# Swapping residues on a nanobody against a DUF1934 protein

The surface this nanobody covers is mostly β-strand and belongs to a DUF1934 domain-containing protein from a Halanaerobiaceae bacterium. The target offers a polar edge at Asn19 and Asp21, a greasy patch around Leu72, Leu86 and Leu117, and loops carrying Tyr47 and Tyr90.

Target: MKRKIALSIRNEQDFGQDNTDLLEYKTVAFLYKKNEQYYILYPDENYNGARTYIKIQPEEESIIIYRYEPELQQSFRSGRTTTGRLETPYGIFNLEIDTRSLEIDLDKGELVLRYRLYLEGKYICLNYLKISWDIL

Starting nanobody: QVQLQESGGGLVQPGGSLRLSCAASGSRVSNYWMGWYRQPPGKQREWVATILPFGIIYYADSVKGRFAISRDNAKNTVYLQMNDLKPEDTAVYYCNAQSLYGVSWGQGTQVTVSS

The two are predicted to dock like this:
């Protein structure tokens, strides 16, 4: 069953030494459940509306964020380091994602993640990502 | 959001040199994959060069050995030094700033290589 939602995304990035960025936007998205998993389909407004989905696996304490083009695959597992991939004109880059905390609250409509991001083995930043939604 | 402004384009003879600048505001260039792209007349935009946050640099094959990308973090500016210019380098040159989570483009600067 597919539900129309108002999706809010806020990502605070900390690069150290008072170097921070804030990326945030709101968009209309769709929430549905399939096989005990939850999916949010939305356009990534910070990437020209690129088609993106969030897969939420509450029992596994796991989230996947996937953007179709240019391809970005990020996996998050509470307390673990996972791998991802990024498509670029100069090749496929490997990501490592060290998930420091991951909170899933489906009743409230909220995901809160704190993670360290690595690109080709090099540390990039600490991310404070909040994803929230309201049923429309 | 980072905002980008290119400058330094112009008319130059074959074999000449130009330096393009991309001044950024609203964020630091060191947080992004800073890149140069170009759009030749009647063609699609193509990638030229990129400098990563840690200083790793990539070039398109067509410009290797002739172009050099660099970054000045204190001035929050990225440069493209273009040497040994050829007529096929004629294009509008665009600066961009990319991360996993966003992309921004400048308005472009015209480079014309002609006798």
């Amino acid at each position: 069953m597919k539900r129309k939602i108002a999706l809010s995304i806020r990502n605070e990035q900390d690069f150290g030494q008072d170097n921070t960025d804030l990326l945030e936007y709101k968009t209309v998205a769709f929430l549905y459940k399939k096989n005990e998993q939850y999916y949010i389909l939305y356009p990534d407004e910070n990437y020209n509306g690129a088609r993106t989905y969030i897969k939420i696996q509450p029992e596994e304490e796991s989230i996947i964020i996937y953007r179709y083009e240019p391809e970005l695959q990020q996996s998050f597992r509470s307390g673990r380091t996972t791998t991802g991939r990024l498509e670029t004109p100069y090749g496929i880059f490997n990501l490592e994602i060290d998930t420091r905390s991951l909170e899933i609250d489906l009743d409230k409509g909220e995901l809160v993640l704190r993670y360290r991001l690595y690109l080709e083995g090099k540390y990039i930043c600490l991310n404070y990502l909040k994803i929230s939604w309201d049923i429309l | 959001q980072v905002q980008l402004q290119e400058s330094g384009g112009g008319l130059v003879q074959p074999g000449g040199s130009l330096r393009l600048s991309c001044a950024a505001s609203g964020s630091r260039v060191s947080n992004y994959w800073m890149g140069w792209y170009r759009q030749p007349p009647g063609k699609q935009r193509e990638w030229v060069a990129t400098i990563l946050p840690f200083g790793i640099i990539y070039y398109a094959d067509s410009v290797k050995g002739r172009f050099a990308i660099s970054r000045d973090n204190a001035k929050n500016t990225v440069y493209l030094q273009m040497n040994d210019l050829k007529p096929e380098d004629t294009a509008v040159y665009y600066c961009n700033a990319q991360s996993l989570y966003g992309v921004s483009w400048g308005q472009g600067t015209q480079v014309t290589v002609s006798s």

Nothing here was measured: all structures and binding effects are model predictions. Numbering is sequential along each chain, without an antibody scheme. Each step is compared with the reference, the best design so far.

## Step 1: N31D + Y101R + G102S

Do these swaps improve binding, or are they a liability?

Result: A large predicted liability.

In the starting nanobody, CDR1's Asn31 hydrogen-bonds to target Asn19 and Asp21, CDR3's Tyr101 bonds to target Gln74 and Tyr115, and Gly102 hardly makes contact. The variant has no reliable pose. Placing Asp31 beside another aspartate may cause repulsion, but the culprit is unresolved.

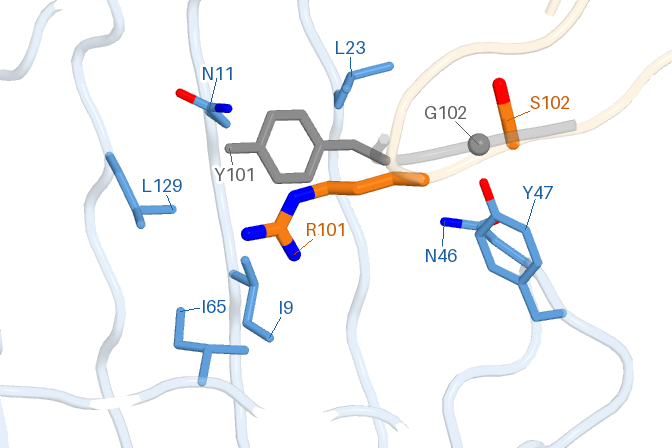
Y101R and G102S near target Asn11, Leu23 and Tyr47, with old side chains gray, new ones orange and target residues blue. In every panel, a dashed line is a polar contact in that particular model; the text follows the consensus of the predictions, so the two can differ.

## Step 2: R28N + Y58W

Quick sanity check: gain, loss, or wash?

Result: A large predicted loss.

Arg28 in CDR1 rests against target Asn19, and Tyr58 in CDR2 against target Tyr90 and Phe93. Asparagine shortens one contact and tryptophan enlarges the other. The model cannot place this variant with confidence, so either could be responsible.

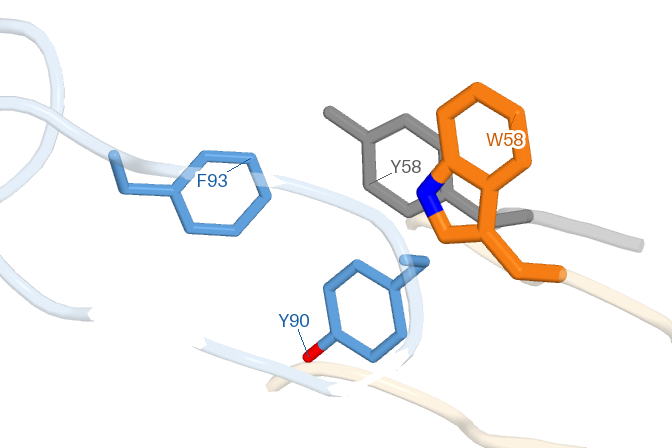
Y58W beside target Tyr90 and Phe93.

## Step 3: W33I + G102Q

Briefly, what does this pair do to binding?

Result: It is predicted to improve it.

CDR1's Trp33 touched target Leu86 and Leu119; the smaller Ile33 keeps Leu119 and reaches Phe93 instead. Gln102 supplies a side chain that meets target Leu23, and binder Pro53 gains contact with target Ile124. Better-distributed packing may explain the gain. This becomes the reference.

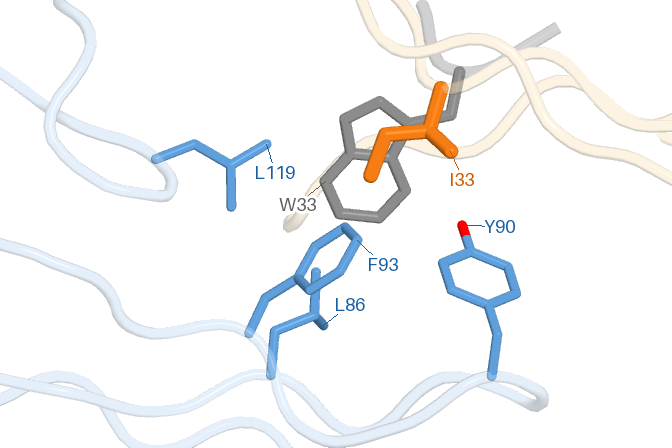
W33I among target Leu86, Tyr90, Phe93 and Leu119.

## Step 4: Y32K + I33Q + Y101H

Can I order this without worrying about losing binding?

Result: No, predicted binding drops sharply.

CDR1's Tyr32 only grazes target Asp21, so lysine seems reasonable there. However, Gln33 brings a polar group to a hydrophobic contact, and His101 may be too short for tyrosine's bonds to target Gln74 and Tyr115. With no dependable pose, these remain guesses.

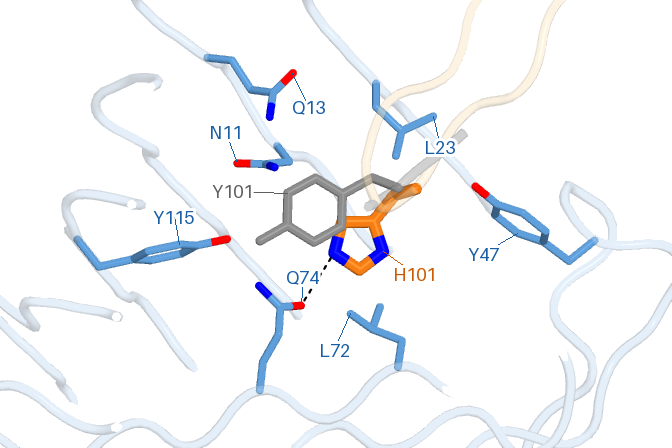
Y101H near target Asn11, Gln74 and Tyr115.

## Step 5: Q98E + Y101R

Is binding enhanced by this variant?

Result: No, it is predicted to be greatly diminished.

CDR3's Gln98 lies against target Tyr47 and hydrogen-bonds to it. Glutamate keeps the shape but adds charge and cannot donate a hydrogen bond, while arginine replaces the ring at 101. No convincing pose emerges to separate their effects.

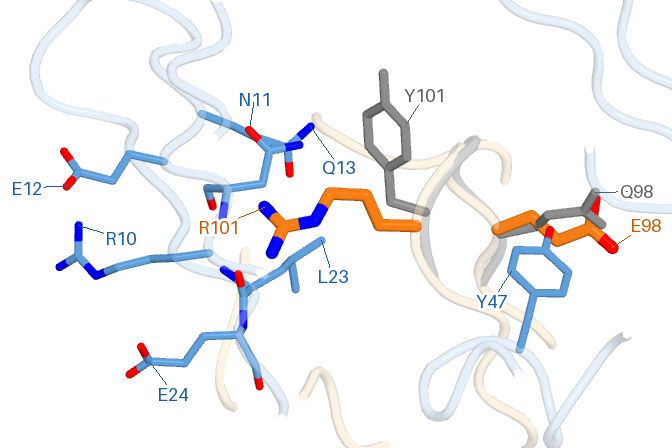
Y101R and Q98E laid onto the earlier design's pose, near target Asn11, Gln13 and Tyr47.

## Step 6: Y101R + V103N

Does this pair help binding, or hurt it?

Result: It hurts badly in the prediction.

CDR3's Val103 pairs backbones with target Asn46 and leans on Tyr47. Changing it alongside Tyr101 alters two of the loop's anchors, and the pose becomes uncertain. Arg101 has so far appeared only with other swaps, so its own effect is unknown.

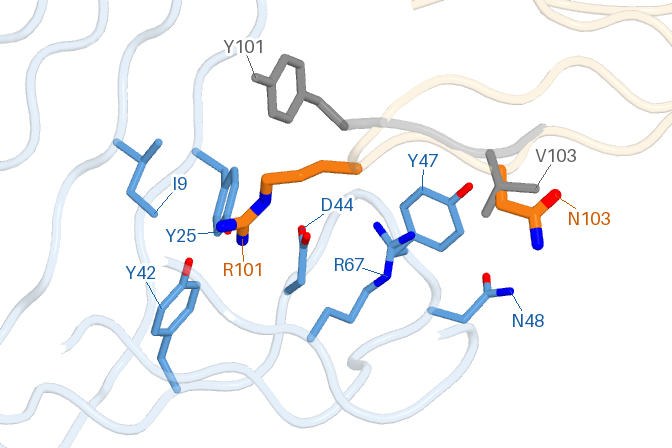
Y101R and V103N laid onto the earlier design's pose, near target Asp44, Tyr47 and Arg67.

## Step 7: F54D + Q102P + V103I

Gain, loss, or wash?

Result: A heavy computed loss.

CDR2's Phe54 covered target Lys122, Tyr123 and Ile124; Asp54 retains only Lys122. Pro102 still touches target Leu23, but Ile103 lacks the backbone bond to target Asn46, perhaps because proline constrains the loop. Binder Ile33 and Pro53 also lose packing.

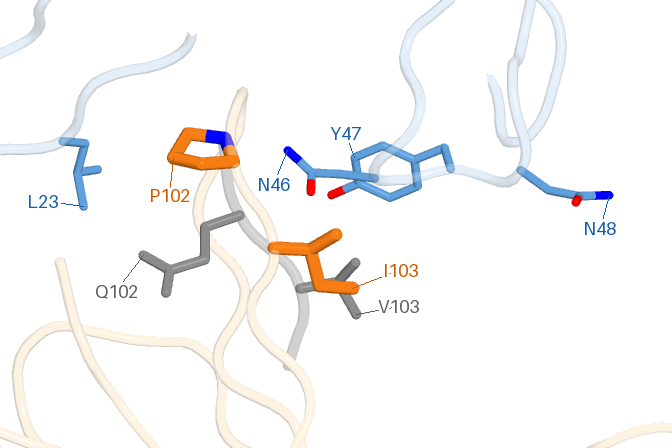
Q102P and V103I beside target Leu23, Asn46 and Tyr47.

## Step 8: Y32R + P53H + V103N

What happens to binding with these three?

Result: The model expects it to improve.

Arg32 turns a glancing contact with target Asp21 into a salt bridge, a plausible source of the gain. CDR2's His53 takes over proline's contact with target Ile124. Asn103 stays against target Tyr47, although the backbone bond to Asn46 is absent here. Binder Ile33 also leaves target Phe93, and Gln98 loses its hydrogen bond. All three swaps enter the reference.

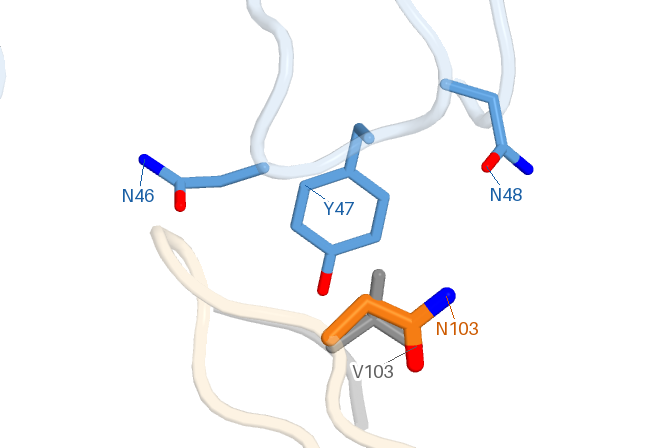
V103N beside target Asn46, Tyr47 and Asn48.

## Step 9: S99N + L100A

Is this pair safe to order?

Result: No, binding is expected to drop.

CDR3's Leu100 nestles among target Leu72, Gln74, Leu86, Leu95 and Leu117. Alanine keeps the backbone bond to target Arg67 but packs only against Leu72. Asn99 adds a hydrogen bond to target Gln13, which probably cannot repay the emptied hydrophobic pocket.

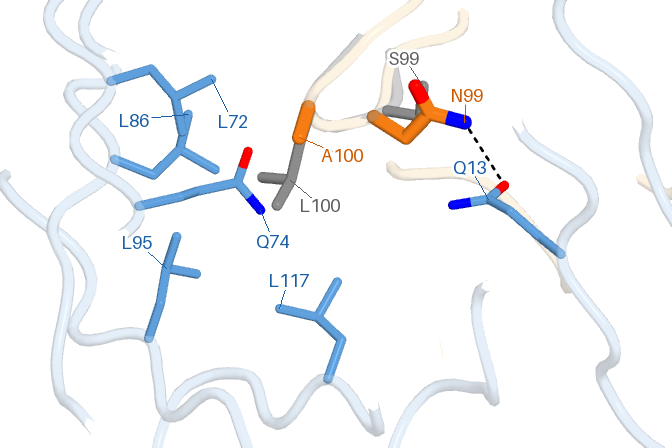
L100A and S99N near target Gln13, Leu72, Leu86 and Leu117.

## Step 10: F54D + Q102A + N103Q

Does this variant enhance binding?

Result: No, predicted binding is essentially unaltered.

Asp54 trades phenylalanine's packing on target Leu119, Lys122 and Ile124 for a salt bridge with Lys122. Ala102 largely lets go of target Leu23, while Gln103 adds a hydrogen bond to target Asn46's backbone. The exchanges may cancel, and the reference stays.

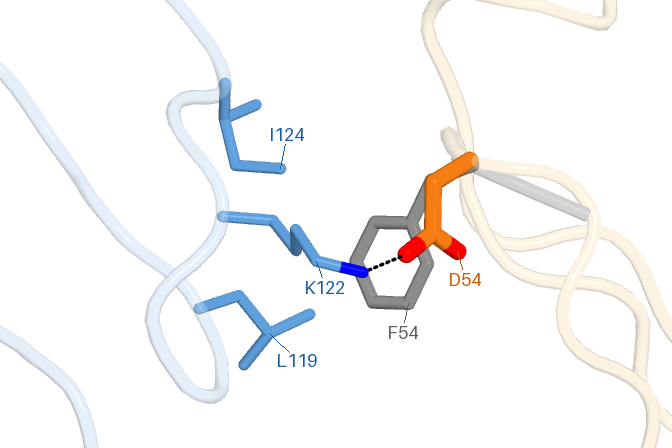
F54D near target Leu119, Lys122 and Ile124.

## Step 11: F54D + Y101R

Are these swaps an improvement or a liability?

Result: A predicted improvement.

Arg101 keeps tyrosine's hydrogen bonds to target Gln74 and Tyr115 and adds one to Asn11, while giving up packing on Leu23 and Gln74. Its long, multi-donor side chain seems suited to this polar cluster. Asp54 touches target Lys122 without a salt bridge.

Both swaps appeared in earlier losing variants, so their partners or the updated reference probably matter. They are carried forward together.

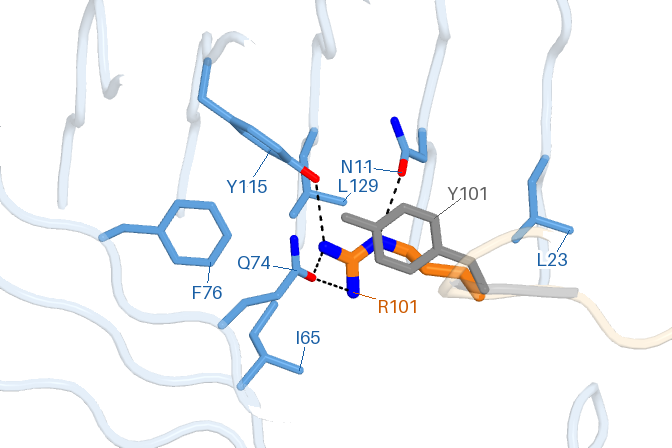
Y101R among target Asn11, Leu23, Gln74 and Tyr115.

## Step 12: L52F + Q102E

Quick check: gain, loss, or wash?

Result: A predicted loss.

CDR2's Leu52 touches target Phe93, and phenylalanine extends that contact to Tyr90 and Leu119. Glu102 meets target Leu23 as glutamine did. The contacts don't explain the decline, though crowding or a poorly solvated charge could.

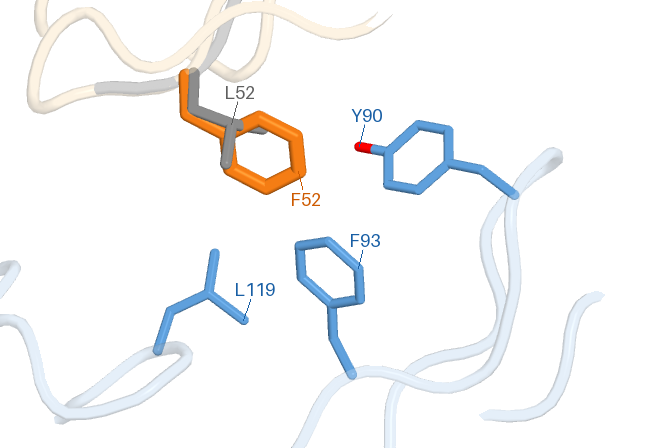
L52F against target Tyr90, Phe93 and Leu119.

## Step 13: R28S + Y58F

Briefly, how does binding respond?

Result: It is severely impaired in the model.

Serine removes the long side chain lying against target Asn19. Phenylalanine keeps the ring facing target Tyr90 and Phe93 but drops its hydroxyl. As in step 2, changing both positions leaves no trustworthy pose.

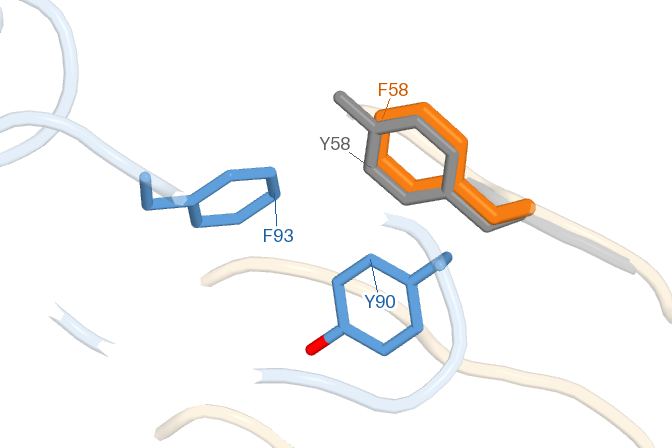
Y58F laid onto the earlier design's pose, beside target Tyr90 and Phe93.

## Step 14: T50F + Q102S

Can I order this and expect to keep binding?

Result: No, binding is predicted to fall.

In CDR2, Phe50 adds target Phe93 to threonine's contact with Tyr90, and binder Ile33 and Gly35 gain contacts nearby. But binder Tyr58 loses both aromatic partners, and framework Trp47 leaves target Pro89. Ser102 exchanges target Leu23 for a backbone bond to Tyr47. The new arrangement apparently gives up more than it gains.

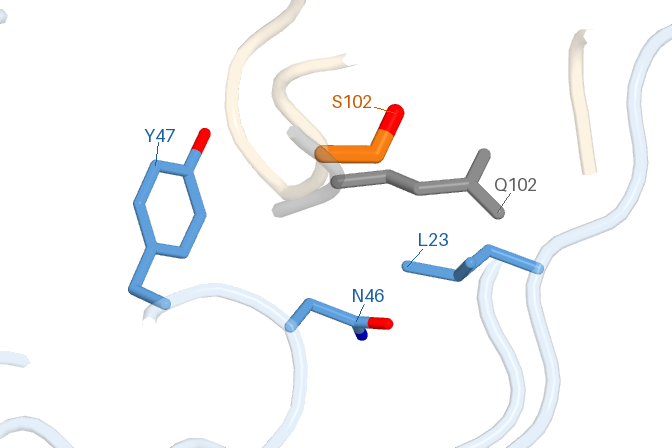
Q102S near target Leu23, Asn46 and Tyr47.

## Step 15: R28K + R101H + N103G

Is binding enhanced here?

Result: No, computed binding is much diminished.

Lys28 preserves contact with target Asn19. His101 bonds to target Asn11 but no longer to Gln74 or Tyr115, probably for lack of reach. In the reference, Asn103 pairs backbones with target Asn46 and rests on Tyr47; glycine manages only a backbone bond to Tyr47. Binder Trp47 and Tyr58 lose the same contacts as in step 14, while Ile33 gains packing.

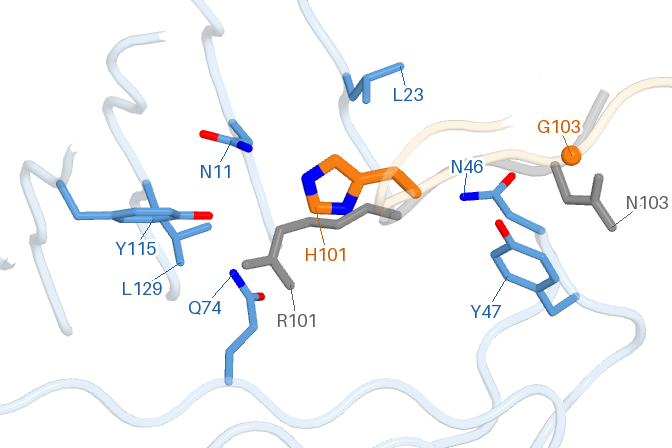
R101H and N103G near target Asn11, Tyr47, Gln74 and Tyr115.

## Step 16: Q102R + N103Q

Does this pair improve binding, or is it a liability?

Result: Neither; it is predicted to be neutral.

Arg102 leaves target Leu23 for Tyr25, Asn46 and a salt bridge with Asp44. Gln103 bonds to target Asn46, and binder Asp54 forms a salt bridge with target Lys122. Possibly offsetting these gains, binder Ser99 loses its bond to target Tyr47, and Leu100 shifts from target Leu86 to Leu95. The reference stays.

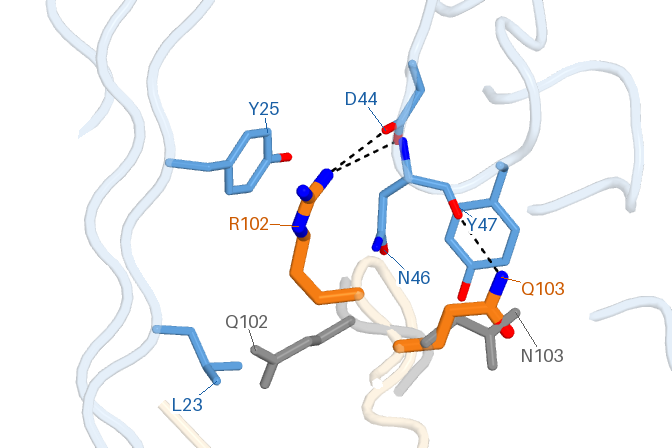
Q102R and N103Q near target Tyr25, Asp44, Asn46 and Tyr47.

## Step 17: R28A + L52T + Y58L

Gain, loss, or wash for this trio?

Result: A large modelled loss.

Ala28 scarcely reaches target Asn19. Thr52 still touches target Phe93, while Leu58 keeps Tyr90 but loses Phe93. Smaller side chains probably thin the packing at both ends of the interface, despite contacts regained by binder Ile33 and Gln98.

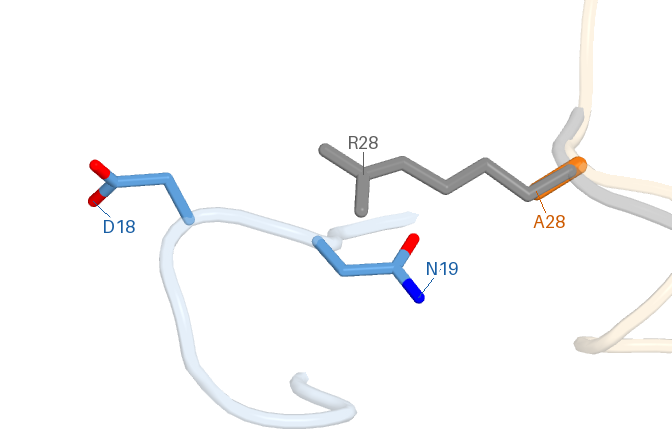
R28A beside target Asp18 and Asn19.

## The resulting design

The best design comes from step 11 and carries Y32R + W33I + P53H + F54D + Y101R + G102Q + V103N. Its predicted binding is far better than the starting nanobody's, and its interface is modelled with confidence.

Final nanobody: QVQLQESGGGLVQPGGSLRLSCAASGSRVSNRIMGWYRQPPGKQREWVATILHDGIIYYADSVKGRFAISRDNAKNTVYLQMNDLKPEDTAVYYCNAQSLRQNSWGQGTQVTVSS

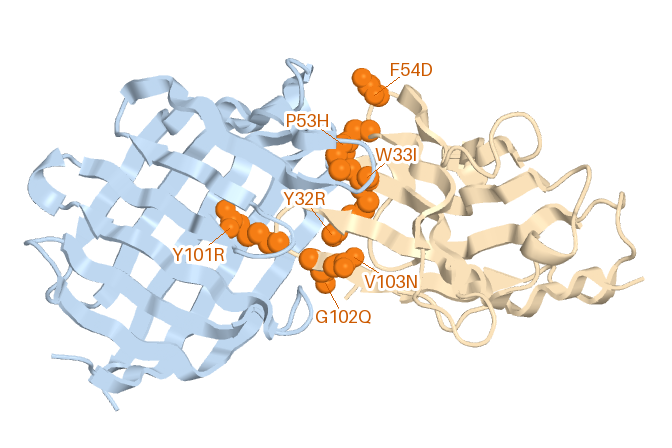
The final complex, with the target pale blue, the binder pale orange and side chains that differ from the start as orange spheres.

## What this target wants

In CDR3, the predictions favor leucine at 100 filling the target's hydrophobic pocket, and a long hydrogen-bond donor at 101 reaching target Asn11, Gln74 and Tyr115. Backbone bonds from binder positions 99, 100 and 103 hold the loop in place. Positions 102 and 103 tolerate some variety.

In CDR1, they favor Asn31 and a positive Arg32 facing target Asp21. Around target Pro89, Tyr90 and Phe93, they favor keeping binder Trp47 and Tyr58, with modest side chains at 50 and 52. Position 54 can carry aspartate beside target Lys122.

Variants with alanine at 100, histidine at 101, proline at 102 or phenylalanine at 50 or 52 all fared worse, as did every variant changing Arg28 or Tyr58. No swap was tested alone, so these are cautions drawn from combinations. Overall, the predictions favor adding polar partners while preserving the hydrophobic core and backbone bonds.